# Nanobody variants against a Flavobacterium TfoX domain protein

The target was a TfoX N-terminal domain-containing protein from Flavobacterium, possibly a single domain of it. Its site was mostly helical, with adjoining loops, and mixed hydrophobic side chains with polar and charged ones.

Target sequence: MPYNELLSLRIEKILIEMNVDFKQKKMFGGNTFMVNDKMCFGIMQEEIMLRVMDEFYETLLEENHVKPMDFTKKIIKGFLFIEKEAFKTDNQLLRWINYGLDFSERGILKHKKKK

Starting nanobody sequence: EVQLVESGGGVVQPGRSLRLSCAASGFTIDNVLMHWVRQAPGKGLEWIGNINAVGVTYYNPSLKSLVTISRDDSTNTLYLQMNSLRAEDTAIYYCARSYMYVRRSDDPLGKLGYWGKGTLVTVSS

This is the structural model for those sequences.
């Protein structure tokens, strides 16, 4: 499997407990959680892919176990990968989820597709 | 046990400033949406604003220029700073925690699950 299904269930459980309306979408090699019609966070292999507001991006990159998204050696600003060492506890995982939920409220989609 | 305890209320002269505190226990305030609400004598509840888990604040537009919400995660305490107080700001002030995820477009008063007991602010000469 291209992503850790137990991590996916762990995130799903938290979102259900928070009463968040979400949808899951399989994307190339991973599983993403859509909130307010936006991809906010997902799982690729053992890492969390996280979408954050620009104001947090550089500060979060300074933290241990936080990496830029570097598909094809090109940095995709606003997207982070979080290594498993940074979400061992549920409290740590919830912190990352909350950054993604904030993006779901305030973020503007890159391709301004009308709904 | 979830507990919210407001303090800092009292009698204050018009034009003065006042900071209210809300000490939280039984949970950490940096993982939830926290709110301030007030109720003037004989009036309904009025939502003042909130602060989300990542520190972003939203305010009732009619109060936005008069209030600031902040928190100190190291002491698990929520604050309401009020400036240029007027007689109409006399109210019981409550802090509250959302009991479920609240979208910005939702009516926040319908989503508050845990409330403090309130602290009375009286603005009077």
């Amino acid at each position: 499997m291209p992503y850790n299904e137990l991590l996916s269930l762990r995130i799903e459980k938290i979102l259900i407990e928070m009463n968040v309306d979400f949808k899951q979408k399989k994307m190339f090699g991973g599983n993403t959680f859509m909130v307010n019609d936006k991809m906010c966070f997902g799982i690729m292999q053992e890492e969390i892919m996280l979408r954050v507001m620009d104001e947090f991006y550089e500060t979060l990159l300074e933290e241990n176990h936080v990496k830029p998204m570097d598909f094809t050696k090109k940095i995709i600003k606003g997207f982070l990968f979080i290594e498993k060492e940074a979400f061992k506890t549920d409290n740590q995982l919830l912190r990352w989820i909350n950054y993604g939920l904030d993006f779901s409220e305030r973020g503007i989609l890159k391709h301004k597709k009308k709904k | 046990e979830v507990q919210l305890v407001e303090s800092g209320g009292g009698v204050v002269q018009p034009g003065r400033s006042l900071r209210l505190s809300c000490a939280a226990s039984g949970f950490t305030i940096d993982n939830v949406l926290m709110h301030w609400v007030r109720q003037a004598p004989g009036k309904g509840l009025e939502w003042i604003g909130n602060i989300n888990a990542v520190g972003v604040t939203y305010y009732n537009p009619s109060l936005k220029s008069l209030v600031t919400i902040s928190r100190d995660d190291s002491t698990n305490t929520l604050y309401l700073q009020m400036n240029s107080l007027r007689a109409e700001d006399t109210a019981i002030y409550y802090c509250a925690r959302s009991y479920m995820y609240v979208r910005r477009s939702d009516d926040p008063l319908g989503k508050l699950g845990y409330w403090g007991k309130g602290t009375l602010v009286t603005v009077s000469s």

All structures and shifts in binding described here were computed, not measured. Residues are numbered sequentially along each chain, not by an antibody scheme. Each mutant was compared with the working design, the best one up to that point.

## CDR2 and CDR3 along the target helix

Tyrosine in place of the binder's Ala53, in CDR2, gave a much poorer predicted binder. Alanine had rested against target Asn98, and the mutant could not be placed reliably on the target. The ring was probably too large for this spot.

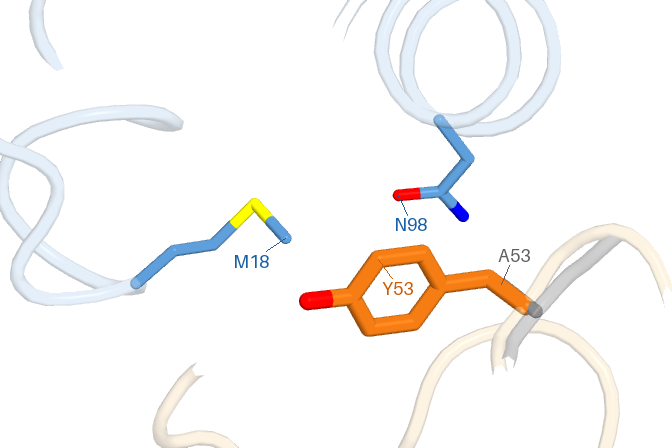
Tyrosine (orange, new) in place of binder Ala53 (gray, old), with target Met18 and Asn98 (blue). In every panel, a dashed line is a polar contact in that particular model; a bond that most other predictions lack is treated as absent in the text.

With aspartate in place of Tyr101, in CDR3, the nanobody was a far poorer predicted binder. Tyrosine had lain against target Val20, Leu101 and Glu105 and hydrogen-bonded to Ser104 and Glu105, while its backbone paired with that of Met18. No dependable complex emerged, plausibly because a short acid could neither cover the hydrophobic residues nor suit Glu105.

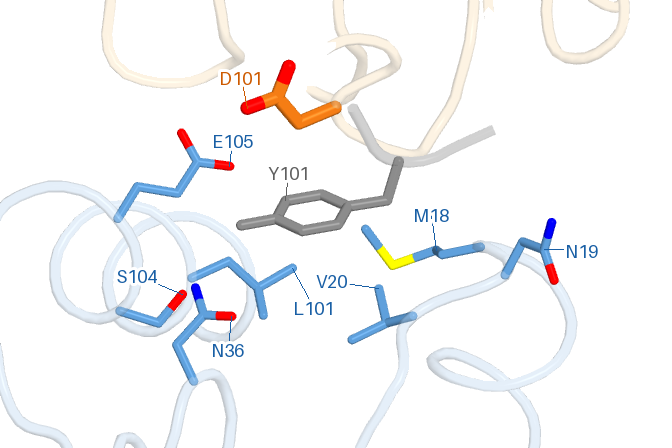
Aspartate in place of binder Tyr101, with target Met18, Val20, Leu101, Ser104 and Glu105.

Leucine in place of CDR3's Arg103 made a poorer predicted binder. Arginine had touched target Glu105, whereas the mutant's position was uncertain. Losing a positive charge beside that acid may have contributed.

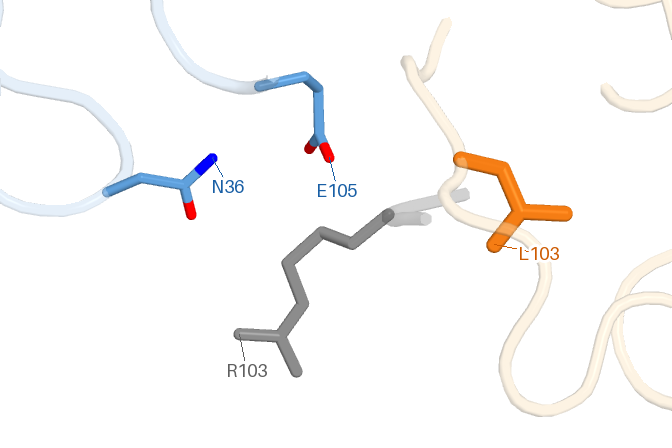
Leucine in place of binder Arg103, overlaid on the earlier pose, with target Asn36 and Glu105.

A mutant with methionine in place of the binder's Val54, phenylalanine in place of Tyr58 and histidine in place of Arg104 was a much poorer predicted binder. Val54 had nestled among target Phe56, Asn98, Tyr99 and Asp102, the tyrosine had met target Arg106, and the arginine's backbone had hydrogen-bonded to target Glu105. No reliable arrangement was found, and no single change could be blamed.

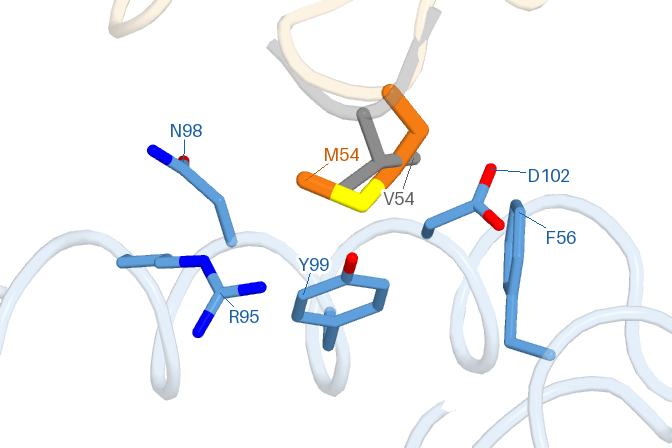
Methionine in place of binder Val54, with target Phe56, Asn98, Tyr99 and Asp102.

Glutamine in place of the binder's Ala53, lysine in place of Val54 and histidine in place of Met100 together yielded a poorer predicted binder. Both CDR2 residues had touched target Asn98, and the methionine target Asn19. The new contacts were unresolved, though long polar chains may have fitted badly where small nonpolar ones had sat.

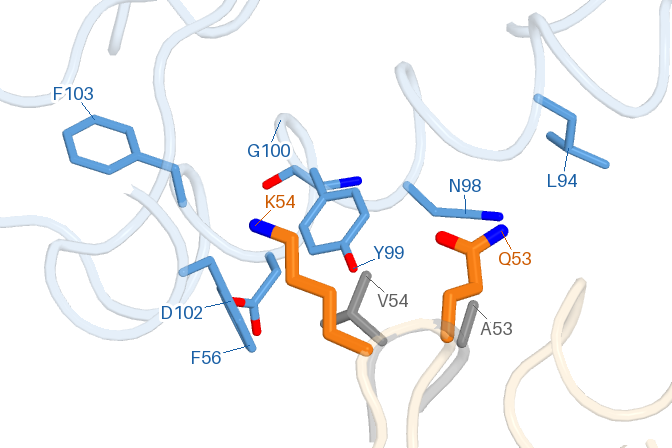
Glutamine and lysine in place of binder Ala53 and Val54, overlaid on the earlier pose, with target Phe56, Asn98 and Asp102.

A far poorer predicted binder resulted from glutamate in place of CDR2's Val56. Valine had leaned on target Arg106. Although glutamate might have formed a salt bridge there, the mutant had no well-defined placement, suggesting that nonpolar contact mattered more.

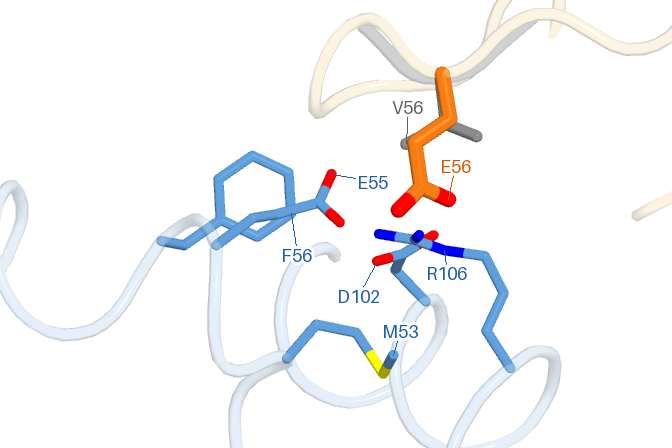
Glutamate in place of binder Val56, overlaid on the earlier pose, with target Glu55, Phe56 and Arg106.

Lysine in place of CDR2's Tyr58 also gave a much poorer predicted binder. The ring had lain against target Arg106, which a positive lysine might repel, but the modelled complex was too uncertain to show this. The starting nanobody remained the working design.

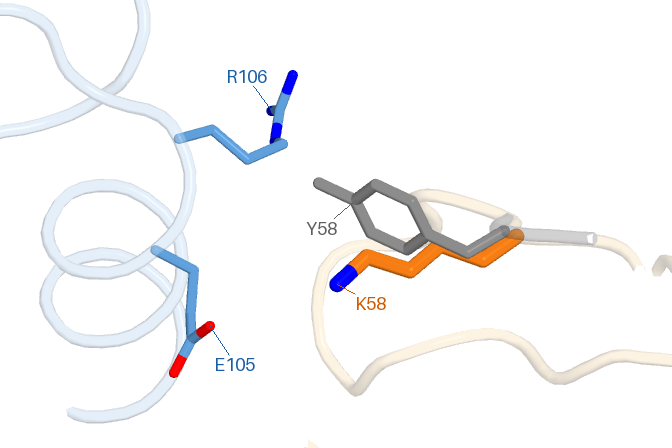
Lysine in place of binder Tyr58, with target Glu105 and Arg106.

## CDR1 and the flanks of the site

Leucine in place of the binder's Asn31, arginine in place of its Tyr99 and valine in place of Met100 produced a better predicted binder, which became the working design. In CDR1, asparagine had hydrogen-bonded to target Asn91 and touched Leu94. Leucine spread across target Asn91, Leu94 and Arg95, with a backbone hydrogen bond to Asn98. In CDR3, valine kept methionine's contact with target Asn19 and added Met18, while binder position 99 made no lasting contact before or after. Broader nonpolar packing may have helped, but the changes were not separated.

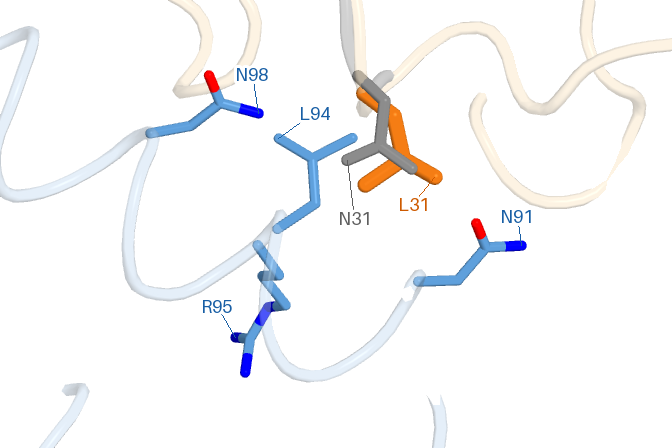
Leucine in place of binder Asn31, with target Asn91, Leu94, Arg95 and Asn98.

Serine in place of CDR1's Thr28 made a better predicted binder and was carried forward. Threonine had only grazed target Asn91, and serine had no persistent partner. Elsewhere, binder Arg104 gained contact with target Arg106, but the local contacts did not explain the improvement.

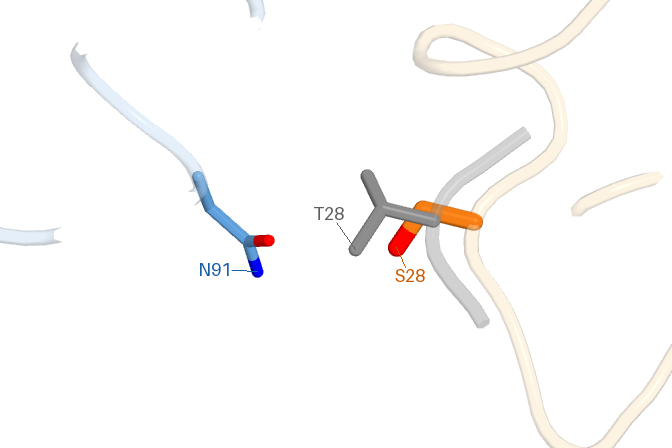
Serine in place of binder Thr28, with target Asn91.

The mutant with glutamine in place of CDR2's Val56 was a far poorer predicted binder. Valine had rested on target Arg106, and without it no trustworthy complex was obtained. Since neutral glutamine fared badly as glutamate had, the likely problem was length or polarity more than charge.

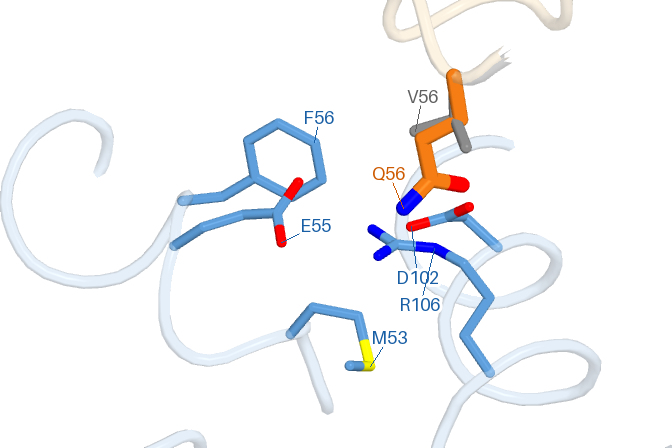
Glutamine in place of binder Val56, overlaid on the earlier pose, with target Glu55, Phe56 and Arg106.

Glycine in place of CDR3's Val100 left predicted binding about the same. Valine had contacted target Met18 and Asn19, while glycine merely brushed Met18, so that packing seemed dispensable in this design. Valine was retained.

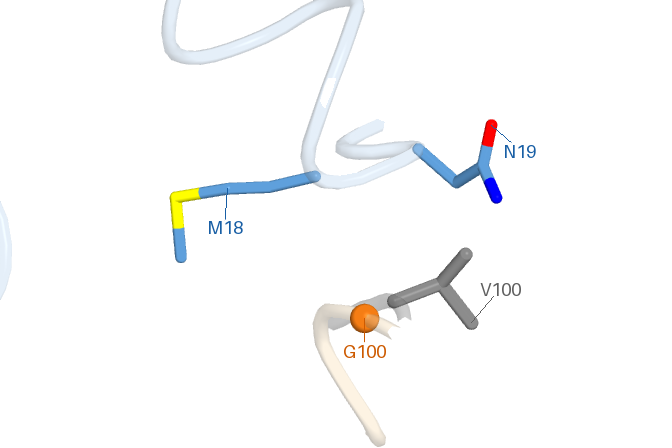
Glycine in place of binder Val100, with target Met18 and Asn19.

Tyrosine in place of CDR1's Leu33 gave a much better predicted binder and joined the working design. Neither residue made sustained contact with the target. Binder Tyr101 gained a hydrogen bond to target Asn36 but lost packing against Met18 and Glu105. Binder Arg104 settled against target Glu105, and binder Leu31 lost its backbone bond to target Asn98. The benefit may have been indirect, perhaps through the larger ring shaping CDR3.

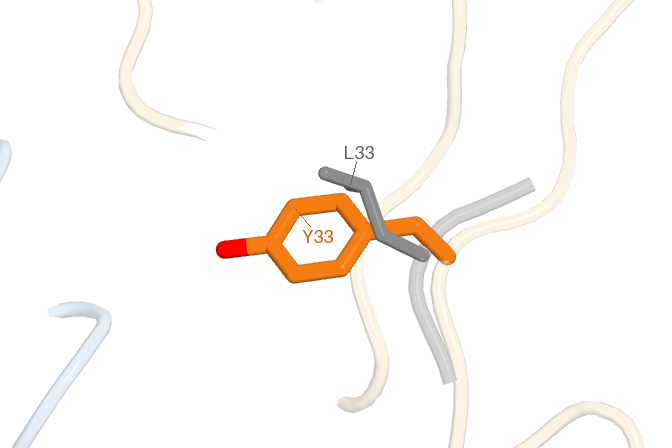
Tyrosine in place of binder Leu33, with no target residue near enough to be drawn.

## Contacts around target Met18, Asn98 and Glu105

Combining tyrosine in place of the binder's Leu31, glutamine in place of Val54 and tyrosine in place of Arg103 made a much poorer predicted binder. Leucine had covered target Asn91, Leu94 and Arg95, valine had sat by target Phe56 and Tyr99, and arginine had skimmed target Asn36 and Glu105. The mutant could not be positioned with confidence. Disturbed packing at either nonpolar residue was a possible cause.

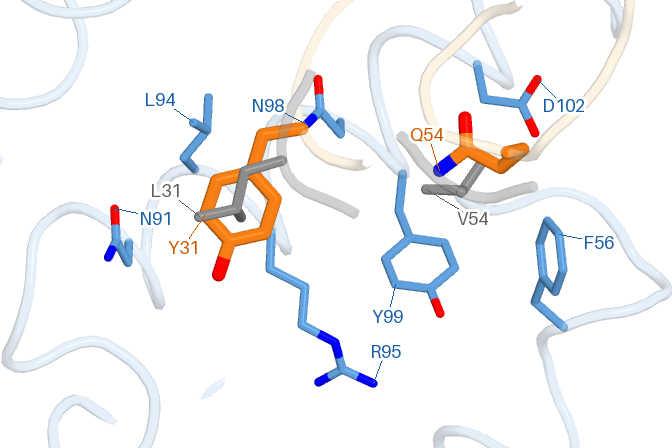
Tyrosine and glutamine in place of binder Leu31 and Val54, with target Phe56, Leu94, Arg95 and Tyr99.

Threonine in place of the binder's Arg99, serine in place of Tyr101 and asparagine in place of Arg103 resulted in a far poorer predicted binder. Positions 99 and 103 touched the target only lightly before and after. Serine kept a hydrogen bond to target Glu105 but none of tyrosine's other contacts. Binder Arg104 also parted from target Glu105, and binder Val56 from target Phe56. Loss of the ring was the likeliest cause, though it was not isolated here.

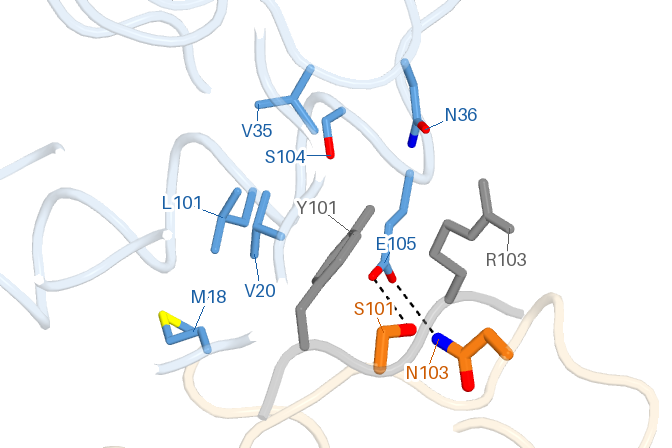
Serine and asparagine in place of binder Tyr101 and Arg103, with target Val20, Asn36, Leu101 and Glu105.

With tryptophan in place of CDR2's Ala53, the mutant was a much poorer predicted binder. Tryptophan kept alanine's contact with target Asn98 and reached Met18 and Leu101. However, binder Asn52 lost its hydrogen bond to target Asp102, and binder Leu31 and Val54 lost contact with target Leu94 and Asn98, respectively. The bulk apparently pushed its neighbours away, consistent with the result for tyrosine here.

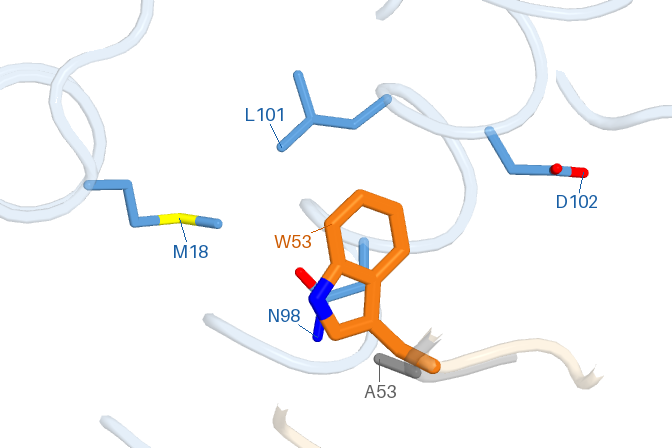
Tryptophan in place of binder Ala53, with target Met18, Asn98, Leu101 and Asp102.

Aspartate in place of CDR3's Tyr101, now in the updated working design, again gave a far poorer predicted binder. Tyrosine's packing against target Val20 and Leu101 vanished, as did its hydrogen bonds to Met18, Asn36, Ser104 and Glu105. Aspartate sat close to target Glu105, where like charges probably repelled. Binder Arg104 lost its hold on that glutamate, and binder Val56 left target Phe56.

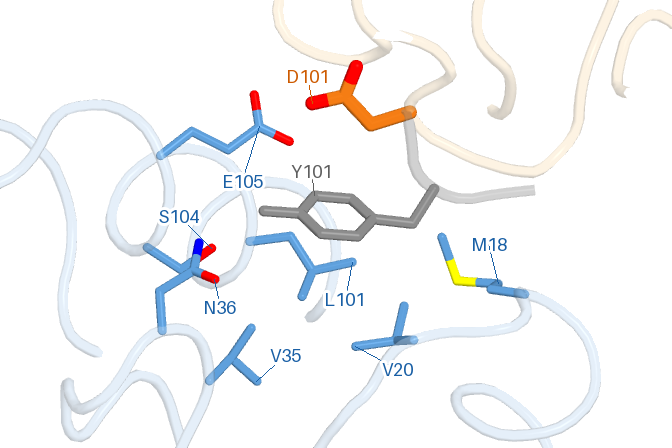
Aspartate in place of binder Tyr101, with target Val20, Asn36, Leu101, Ser104 and Glu105.

Tyrosine in place of CDR3's Arg103, on its own, made a poorer predicted binder. Where arginine had only grazed target Asn36 and Glu105, tyrosine pressed against both and hydrogen-bonded to the Glu105 backbone. These added contacts did not explain the result. As with leucine, the missing positive charge may have mattered.

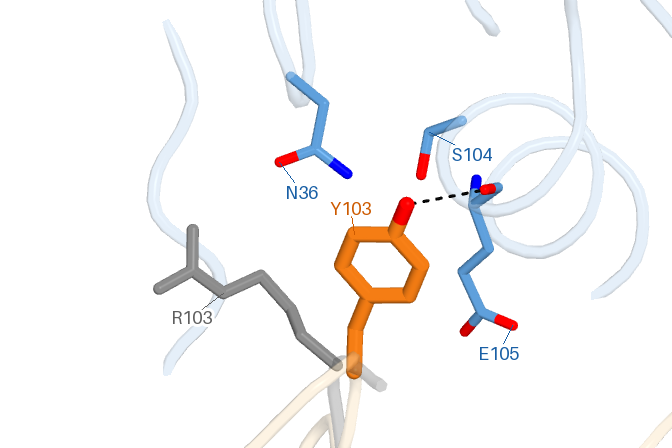
Tyrosine in place of binder Arg103, with target Asn36, Ser104 and Glu105.

Glycine in place of the binder's Val100, repeated with Tyr33 present, yielded a poorer predicted binder. Packing against target Met18 and Asn19 again shrank to a light touch on Met18. This time target Glu105 also exchanged packing with binder Arg104 for contact with binder Tyr101 and Arg103. Valine's value thus seemed to depend on its surroundings, perhaps because glycine loosened this arrangement of CDR3.

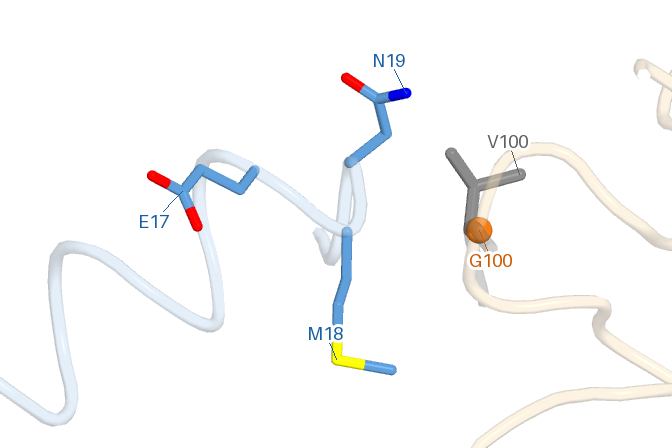
Glycine in place of binder Val100, with target Glu17, Met18 and Asn19.

## The whole interface

The best design carried Ser28, Leu31, Tyr33, Arg99 and Val100, and was a much better predicted binder than the start, with a confidently modelled interface.

Final nanobody sequence: EVQLVESGGGVVQPGRSLRLSCAASGFSIDLVYMHWVRQAPGKGLEWIGNINAVGVTYYNPSLKSLVTISRDDSTNTLYLQMNSLRAEDTAIYYCARSRVYVRRSDDPLGKLGYWGKGTLVTVSS

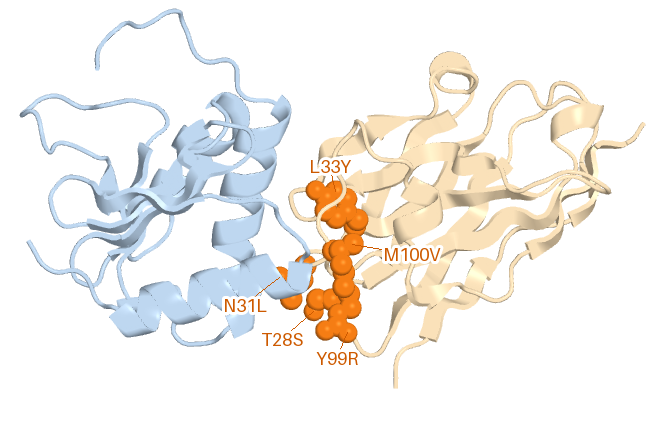
The final complex, with the target pale blue, the binder pale orange and side chains that differ from the start as orange spheres.

The predictions favored a binder anchored by Tyr101, whose ring covered target Val20 and Leu101 amid hydrogen bonds to Met18, Asn36, Ser104 and Glu105. Beside it, they preferred arginine at binder position 103, and the backbone of binder Arg104 bonded to target Glu105. In CDR2 they favored compact nonpolar residues: alanine at 53 against target Asn98, valine at 54 by target Phe56 and Tyr99, and valine at 56 against target Phe56 and Arg106. Binder Asn52 added a hydrogen bond to target Asp102.

On the flanks, binder Leu31 and Val100 supplied nonpolar packing as part of a favored group of changes, while Ser28 and especially Tyr33 helped without steady target contact. The predictions argued against large rings at binder position 53, longer polar chains at 56, lysine at 58, short polar or acidic residues at 101 and uncharged replacements at 103. Extra contacts at one position did not by themselves make a better predicted binder.